# Redesigning a minibinder for a DUF3870 protein

The target is a DUF3870 domain-containing protein from Bacillota.

Target sequence: MTQAPQSSKLGHRTATGVISVKYESAYFCGYAKLPSALPTTVTNSGLTLGLLLELETGTILDASVTLLSELAIKMVKSYVIGKNIVDDYESISQEVLYRHQGVAAKPIIKALTDIRRAYIEYMEKNSFFLRS

Starting binder: SATRERYGRWPFPSGRQVDFRLTIAEDGRATLGYDPRELTPFLYRLAARSMVEALRENGLDEDADALERMIAAQ

In silico complex, binder last:
Amino acid sequence: MTQAPQSSKLGHRTATGVISVKYESAYFCGYAKLPSALPTTVTNSGLTLGLLLELETGTILDASVTLLSELAIKMVKSYVIGKNIVDDYESISQEVLYRHQGVAAKPIIKALTDIRRAYIEYMEKNSFFLRS
Amino acid sequence: SATRERYGRWPFPSGRQVDFRLTIAEDGRATLGYDPRELTPFLYRLAARSMVEALRENGLDEDADALERMIAAQ
Repeated sequence: MTQAPQSSKLGHRTATGVISVKYESAYFCGYAKLPSALPTTVTNSGLTLGLLLELETGTILDASVTLLSELAIKMVKSYVIGKNIVDDYESISQEVLYRHQGVAAKPIIKALTDIRRAYIEYMEKNSFFLRS
Repeated sequence: SATRERYGRWPFPSGRQVDFRLTIAEDGRATLGYDPRELTPFLYRLAARSMVEALRENGLDEDADALERMIAAQ
């Protein structure tokens, strides 16, 4: 599922009075289901991983995750912050698999995969300008 | 044939741009330079593929083929 990028950047007024907005970063999120201890729960536990990405590079600037444990949140942030969502994807996924022992490991990787795909698709919309 | 040079740019949502220079030697070998000089591997490949498309859209198929061969060798 492709998500629209979001930015914290404010718009700027140009010389003609039309606001021109420049974006350096955007929020990308991915969703995955968490396994339930009860096989028939009517409320599905969900995991939302959020990443603030530097748009020019794919560098992960910050992260959020909908886990209840503050320690678990701290660990997830440590796996991803400073890494590159595309070029470090395999390294991050391996770190999660080996260091995040529990039911959330594969959901985190699923959400990460969706964010990576969304970022790639967002960047693929840019066009190369050929000069004569 | 002589050495050929093609120029282009890749815009970012921030408003910043990366300038590219494609150099094709007489033997048909392509090299692709860029400024700023630090670009992630993904963004380099994305921009290079987009340049191939731009060259073809402008009828520069020989240049596009040379660039495509360079990309495939990586």

Nothing here is measured: every structure and outcome is a computed prediction.

## The edge strand and its neighbours

Q: Round 1 makes the binder substitutions Gly8Glu, Ser14Tyr and Phe42His. Gly8 grazes the target's terminal strand, Ser14 hydrogen-bonds to target Glu56, and Phe42 rests on target Val86, Tyr119 and Ile120. What happens?

A: The modelled interface deteriorates sharply, leaving no reliable pose. Polar histidine may suit that hydrophobic patch poorly. The starting design remains the parent, which is replaced only when a variant improves on it.

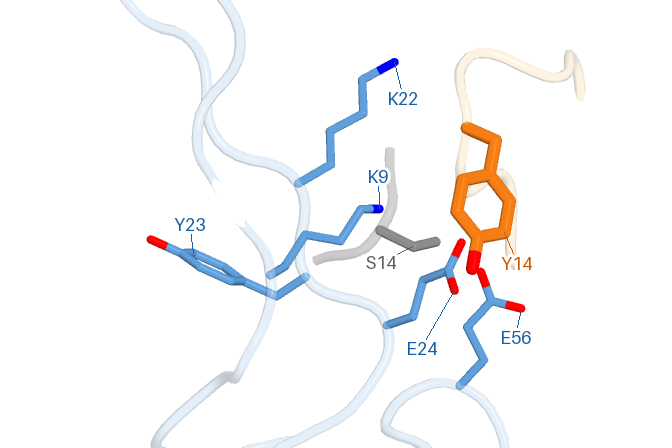
Ser14Tyr overlaid on the parent's pose (old side chain gray, new orange), with target residues including Tyr23 and Glu56 in blue. The close-ups each come from a single predicted structure, whose polar contacts are dashed; some don't hold up in repeat predictions, and the text doesn't count them.

Q: Binder Trp10 lies against target Asn126, Ser127 and Phe128, a stretch that Pro11 and helical Ser50 only brush. How does round 2 fare with Trp10Ser, Pro11Ile and Ser50Arg?

A: Predicted binding is stronger, and this becomes the parent. Ser10 and Arg50 hydrogen-bond to target Asn126, and Arg50 also reaches the Glu124 backbone and Phe128. Ile11 pairs with the target's Ser127 backbone, plausibly using the amide hydrogen that proline lacks. Any of the three could contribute.

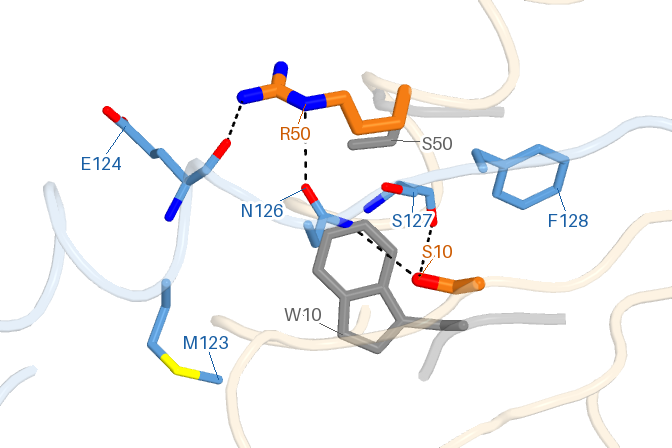
Trp10Ser and Ser50Arg beside target Glu124, Asn126, Ser127 and Phe128.

Q: Round 3 tries Asp19Leu, Arg37Glu and Leu55Val. Asp19 and Arg37 form salt bridges with target Arg131 and Glu56 respectively, while binder Leu55 touches target Leu130. What follows?

A: The set is predicted to weaken binding. All three contacts disappear, a likely cost, and the strand pairing slips by one target residue.

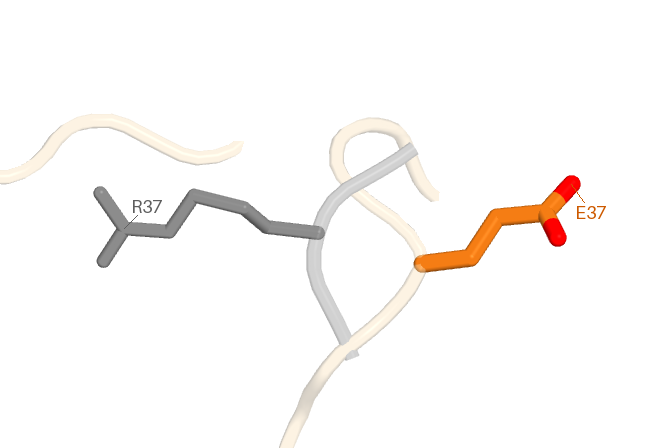
Arg37Glu, with the parent overlaid on the new pose and no target residue near enough to draw.

## The helix and the first loop

Q: In the binder's helix, Phe42 covers its hydrophobic patch and Asn58 meets target Leu130. What do Phe42His and Asn58Met do in round 4?

A: Predicted binding is far weaker, with no dependable placement. Phe42His is shared with round 1, which adds to the suspicion that this patch needs a nonpolar ring.

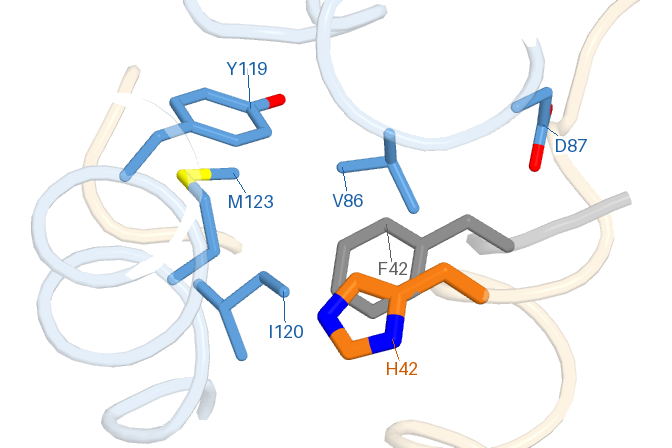
Phe42His among target Val86, Tyr119, Ile120 and Met123.

Q: Round 5 combines Phe12His, Ser14Arg and Phe20Leu. Phe12 contacts target Met123 and Asn126, Ser14 target Leu55 and Glu56, and Phe20 target Phe128. How does the interface respond?

A: The modelled interface deteriorates severely. Without a trustworthy pose, the contacts cannot show which substitution is responsible.

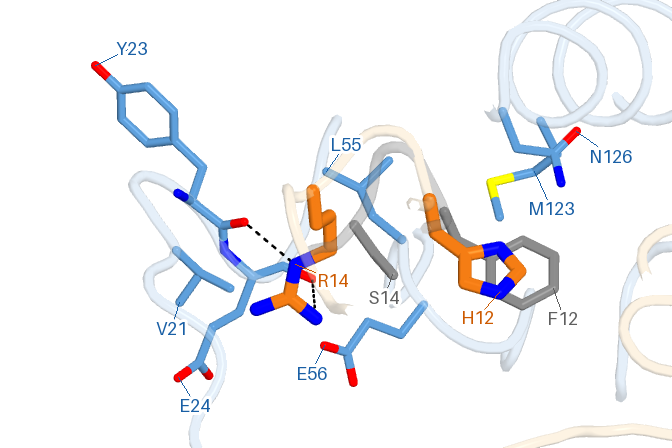
Ser14Arg and Phe12His near target Leu55, Glu56, Met123 and Asn126.

Q: Binder Arg37 pairs with target Glu56, and Arg50 hydrogen-bonds to target Glu124 and Asn126. What comes of Arg37Lys and Arg50Ile in round 6?

A: The pair is expected to reduce affinity greatly. Lys37 holds no lasting contact, while Ile50 still touches target Phe128 but has no side-chain hydrogen-bond donor. The lost polar contacts probably matter.

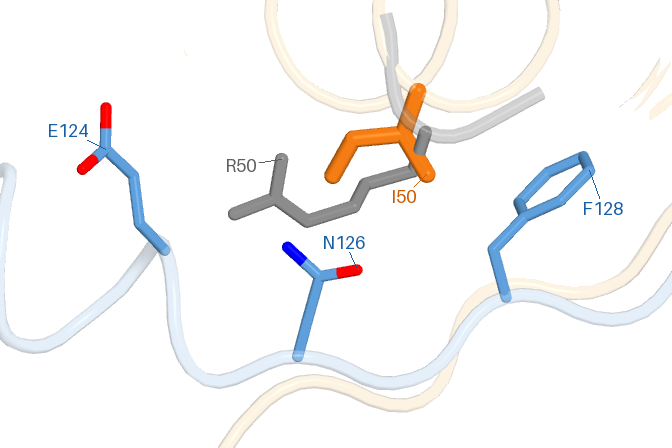
Arg50Ile with target Glu124, Asn126 and Phe128.

Q: Round 7 introduces Arg9Met, Phe42Leu and Leu46Lys. Arg9 pairs with the target's Phe129 backbone, Phe42 occupies its patch, and Leu46 meets target Met123, Glu124 and Asn126. What is the effect?

A: Predicted binding is much weaker, and the pose is uncertain. Leucine may underfill the patch, or lysine may bring charge too near target Met123.

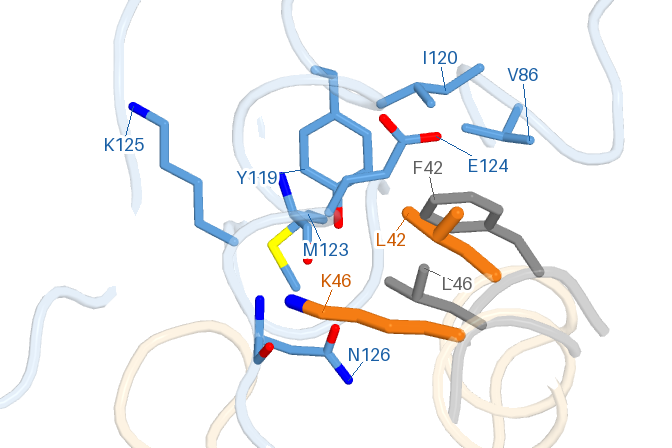
Phe42Leu and Leu46Lys overlaid on the parent's pose, near target Tyr119, Ile120 and Met123.

Q: Along the helix, Pro41 touches target Asp87, Leu43 skims target Glu56, Thr57 and Met123, and Ala54 meets target Leu130. How do round 8's Pro41Tyr, Leu43Phe and Ala54Val fare?

A: They are predicted to weaken binding markedly, and no credible pose emerges. All three add bulk, so crowding is one possibility.

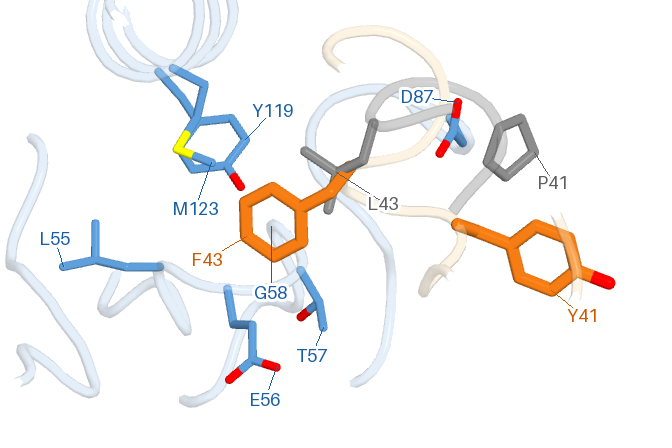
Pro41Tyr and Leu43Phe overlaid on the parent's pose, near target Thr57, Asp87 and Met123.

Q: Round 9 brings Ser10Glu, Asp19Glu and Phe42His. Ser10 hydrogen-bonds to target Asn126 and Ser127, Asp19 pairs with target Arg131, and Phe42 sits in its patch. What results?

A: The modelled interface deteriorates drastically, with no settled pose. Histidine at 42 is again the suspect, although it is never tested alone.

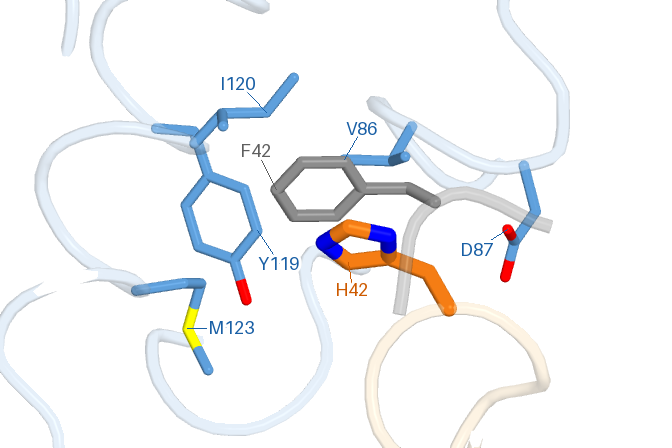
Phe42His beside target Val86, Asp87, Tyr119 and Ile120.

Q: Binder Ile11 leans on target Phe129, Phe12 on target Met123 and Asn126, and Ser14 on target Leu55 and Glu56. What happens in round 10, with Ile11Thr, Phe12Leu and Ser14Ala?

A: Expected affinity falls steeply. Reduced nonpolar surface on the strand might contribute, but the pose is too uncertain to supply an explanation.

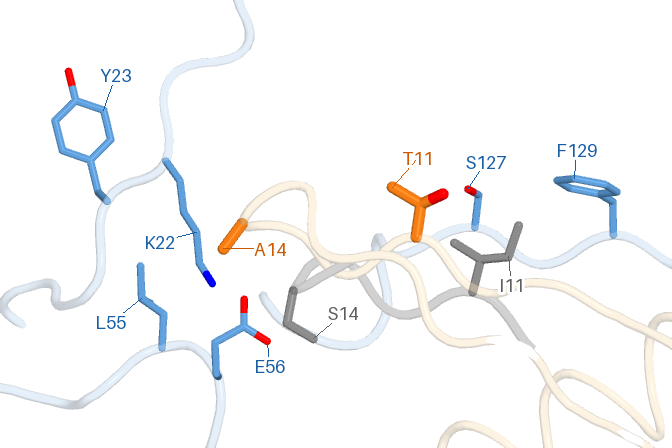
Ser14Ala and Ile11Thr with target Leu55, Glu56, Ser127 and Phe129.

Q: Round 11 tests Pro13Leu, Pro41Ser and Ala54Phe. Pro13 nestles against target Tyr122, Met123, Lys125 and Asn126; Pro41 and Ala54 touch target Asp87 and Leu130 respectively. What is predicted?

A: Far weaker binding is predicted, without a reliable arrangement. Losing Pro13 may loosen the loop, and, as in round 8, position 54 may lack room for a larger residue.

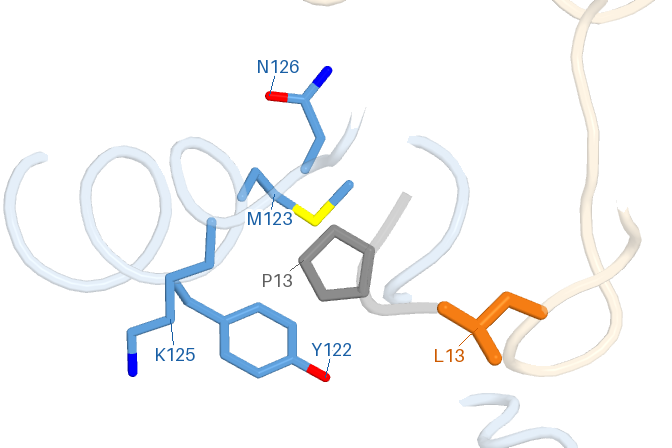
Pro13Leu overlaid on the parent's pose, against target Tyr122, Met123, Lys125 and Asn126.

## Around the target's terminal strand

Q: Binder Ser10 hydrogen-bonds to target Asn126 and Ser127 and, like Phe20, contacts target Phe128. What do Ser10Met and Phe20Leu do in round 12?

A: They are expected to enhance affinity greatly, and both carry forward. The new side chains meet target Phe129 as the strand pairing shifts by one residue. Round 3 has a similar shift, so better hydrophobic packing seems a likelier cause than the shift alone. Phe20Leu also appears in round 5, showing that a poor combination need not condemn each member.

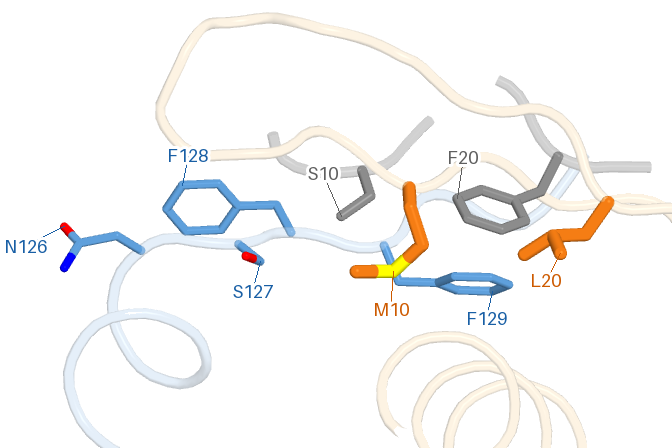
Ser10Met and Phe20Leu beside target Asn126, Ser127, Phe128 and Phe129.

Q: Round 13 makes Gly8Phe and Leu43Met. Gly8 lightly contacts target Phe129 through Ser132, and Leu43 grazes target Glu56 and Met123. How does it go?

A: The modelled interface deteriorates badly, leaving no convincing pose. Together with round 1, this suggests that position 8 may need glycine's small size or flexibility.

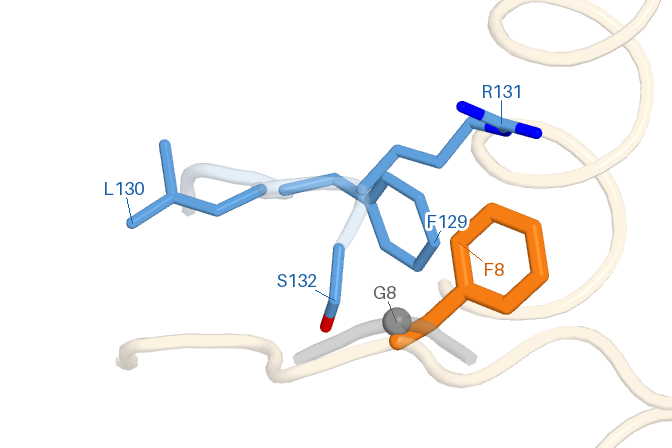
Gly8Phe overlaid on the parent's pose, alongside target Phe129 through Ser132.

Q: Binder Leu46 touches target Met123, Arg50 hydrogen-bonds to the target backbone at Glu124 and Ser127, and Leu60 brushes target Arg131. What of round 14's Leu46Phe, Arg50Gly and Leu60Asp?

A: Predicted binding is much weaker. Phe46 gains contact with target Glu124 and Ser127, but Gly50 loses the hydrogen bonds and may destabilize the helix. As in round 6, removing Arg50 is a likely cost.

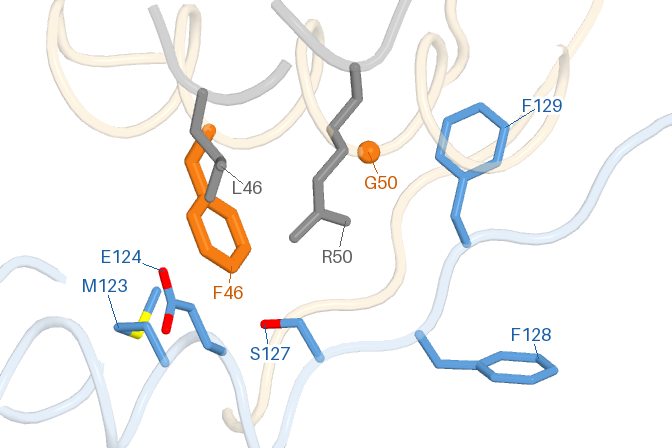
Leu46Phe and Arg50Gly near target Met123, Glu124, Ser127 and Phe129.

Q: Round 15 tries Ile11Met, Phe12Ser and Gly33Arg. Ile11 now pairs with target Phe128 and touches Leu130, Phe12 only skims target Met123, Asn126 and Ser127, and Gly33, on the third strand, has no stable target contact. What changes?

A: The modelled interface improves, giving a new parent. The strand pairing shifts back, Met11 reaches target Ile19, and Ser12 sits against target Met123. Methionine's reach may help; Arg33 makes no persistent target contact that would explain a gain.

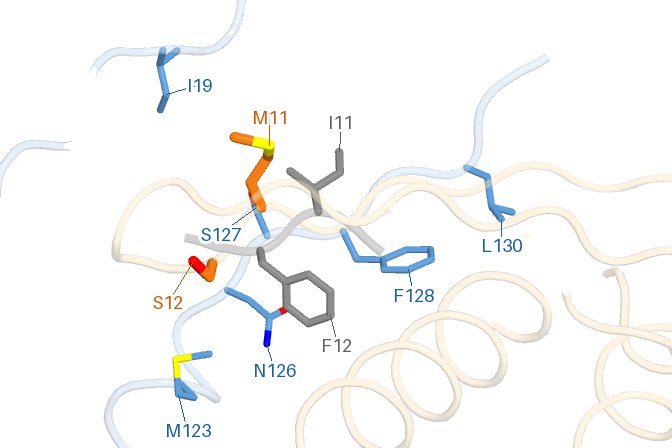
Ile11Met and Phe12Ser with target Ile19, Met123, Ser127 and Phe128.

## The ends of the helix

Q: Binder Pro41 touches target Asp87, Arg45 forms a salt bridge with that aspartate, and Leu60 grazes target Leu130. How do Pro41Arg, Arg45Leu and Leu60Met fare in round 16?

A: Predicted binding is essentially unchanged, so the parent stays. Arg41 makes a backbone hydrogen bond to target Asp87, Leu45 loses the salt bridge, and Met60 remains peripheral. These effects may cancel, or each may be small.

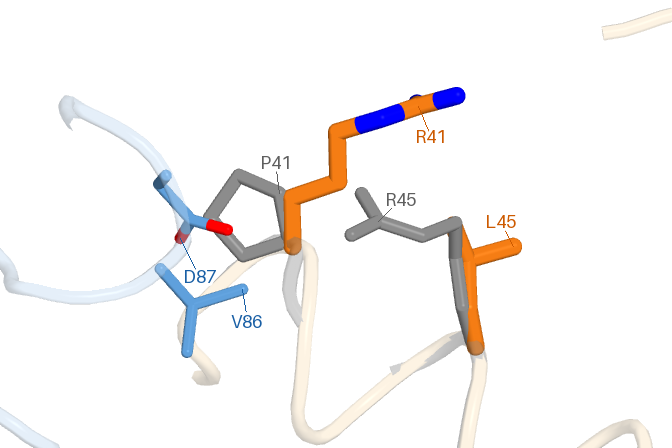
Pro41Arg and Arg45Leu beside target Val86 and Asp87.

## What this target wants

The best design comes from round 15, with far stronger predicted binding than the start. It carries Trp10Met, Pro11Met, Phe12Ser, Phe20Leu, Gly33Arg and Ser50Arg.

Final binder: SATRERYGRMMSPSGRQVDLRLTIAEDGRATLRYDPRELTPFLYRLAARRMVEALRENGLDEDADALERMIAAQ

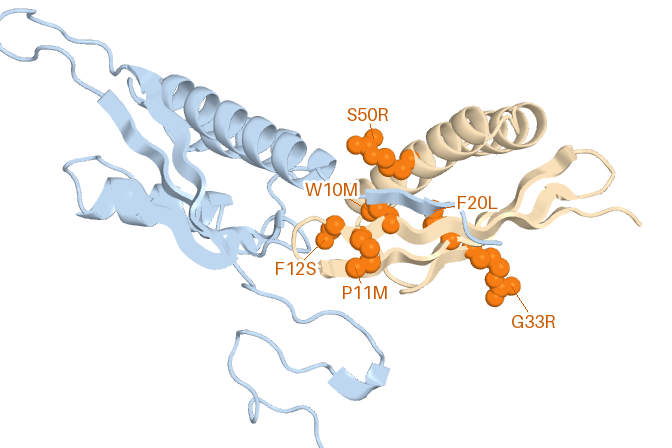
The final complex, with the target pale blue, the binder pale orange and side chains that differ from the start as orange spheres.

The predictions favor a binder strand whose residues 7, 9 and 11 pair with the target backbone at Arg131, Phe129 and Ser127. Nonpolar side chains surround it: Met10 and Leu20 on target Phe128, Met11 on target Ile19, and Met51, Ala54 and Leu55 on target Leu130.

They also favor an aromatic Phe42 against target Val86, Tyr119, Ile120 and Met123, and a long hydrogen-bond donor, Arg50, near target Asn126. Binder Pro13 and Leu46 cover target Met123, while Arg16 and Asp19 complement target Glu56 and Arg131.

They disfavor histidine or leucine at binder position 42, removing Arg50, and added bulk at 8 or 54. Since every round combines substitutions, each preference remains an inference.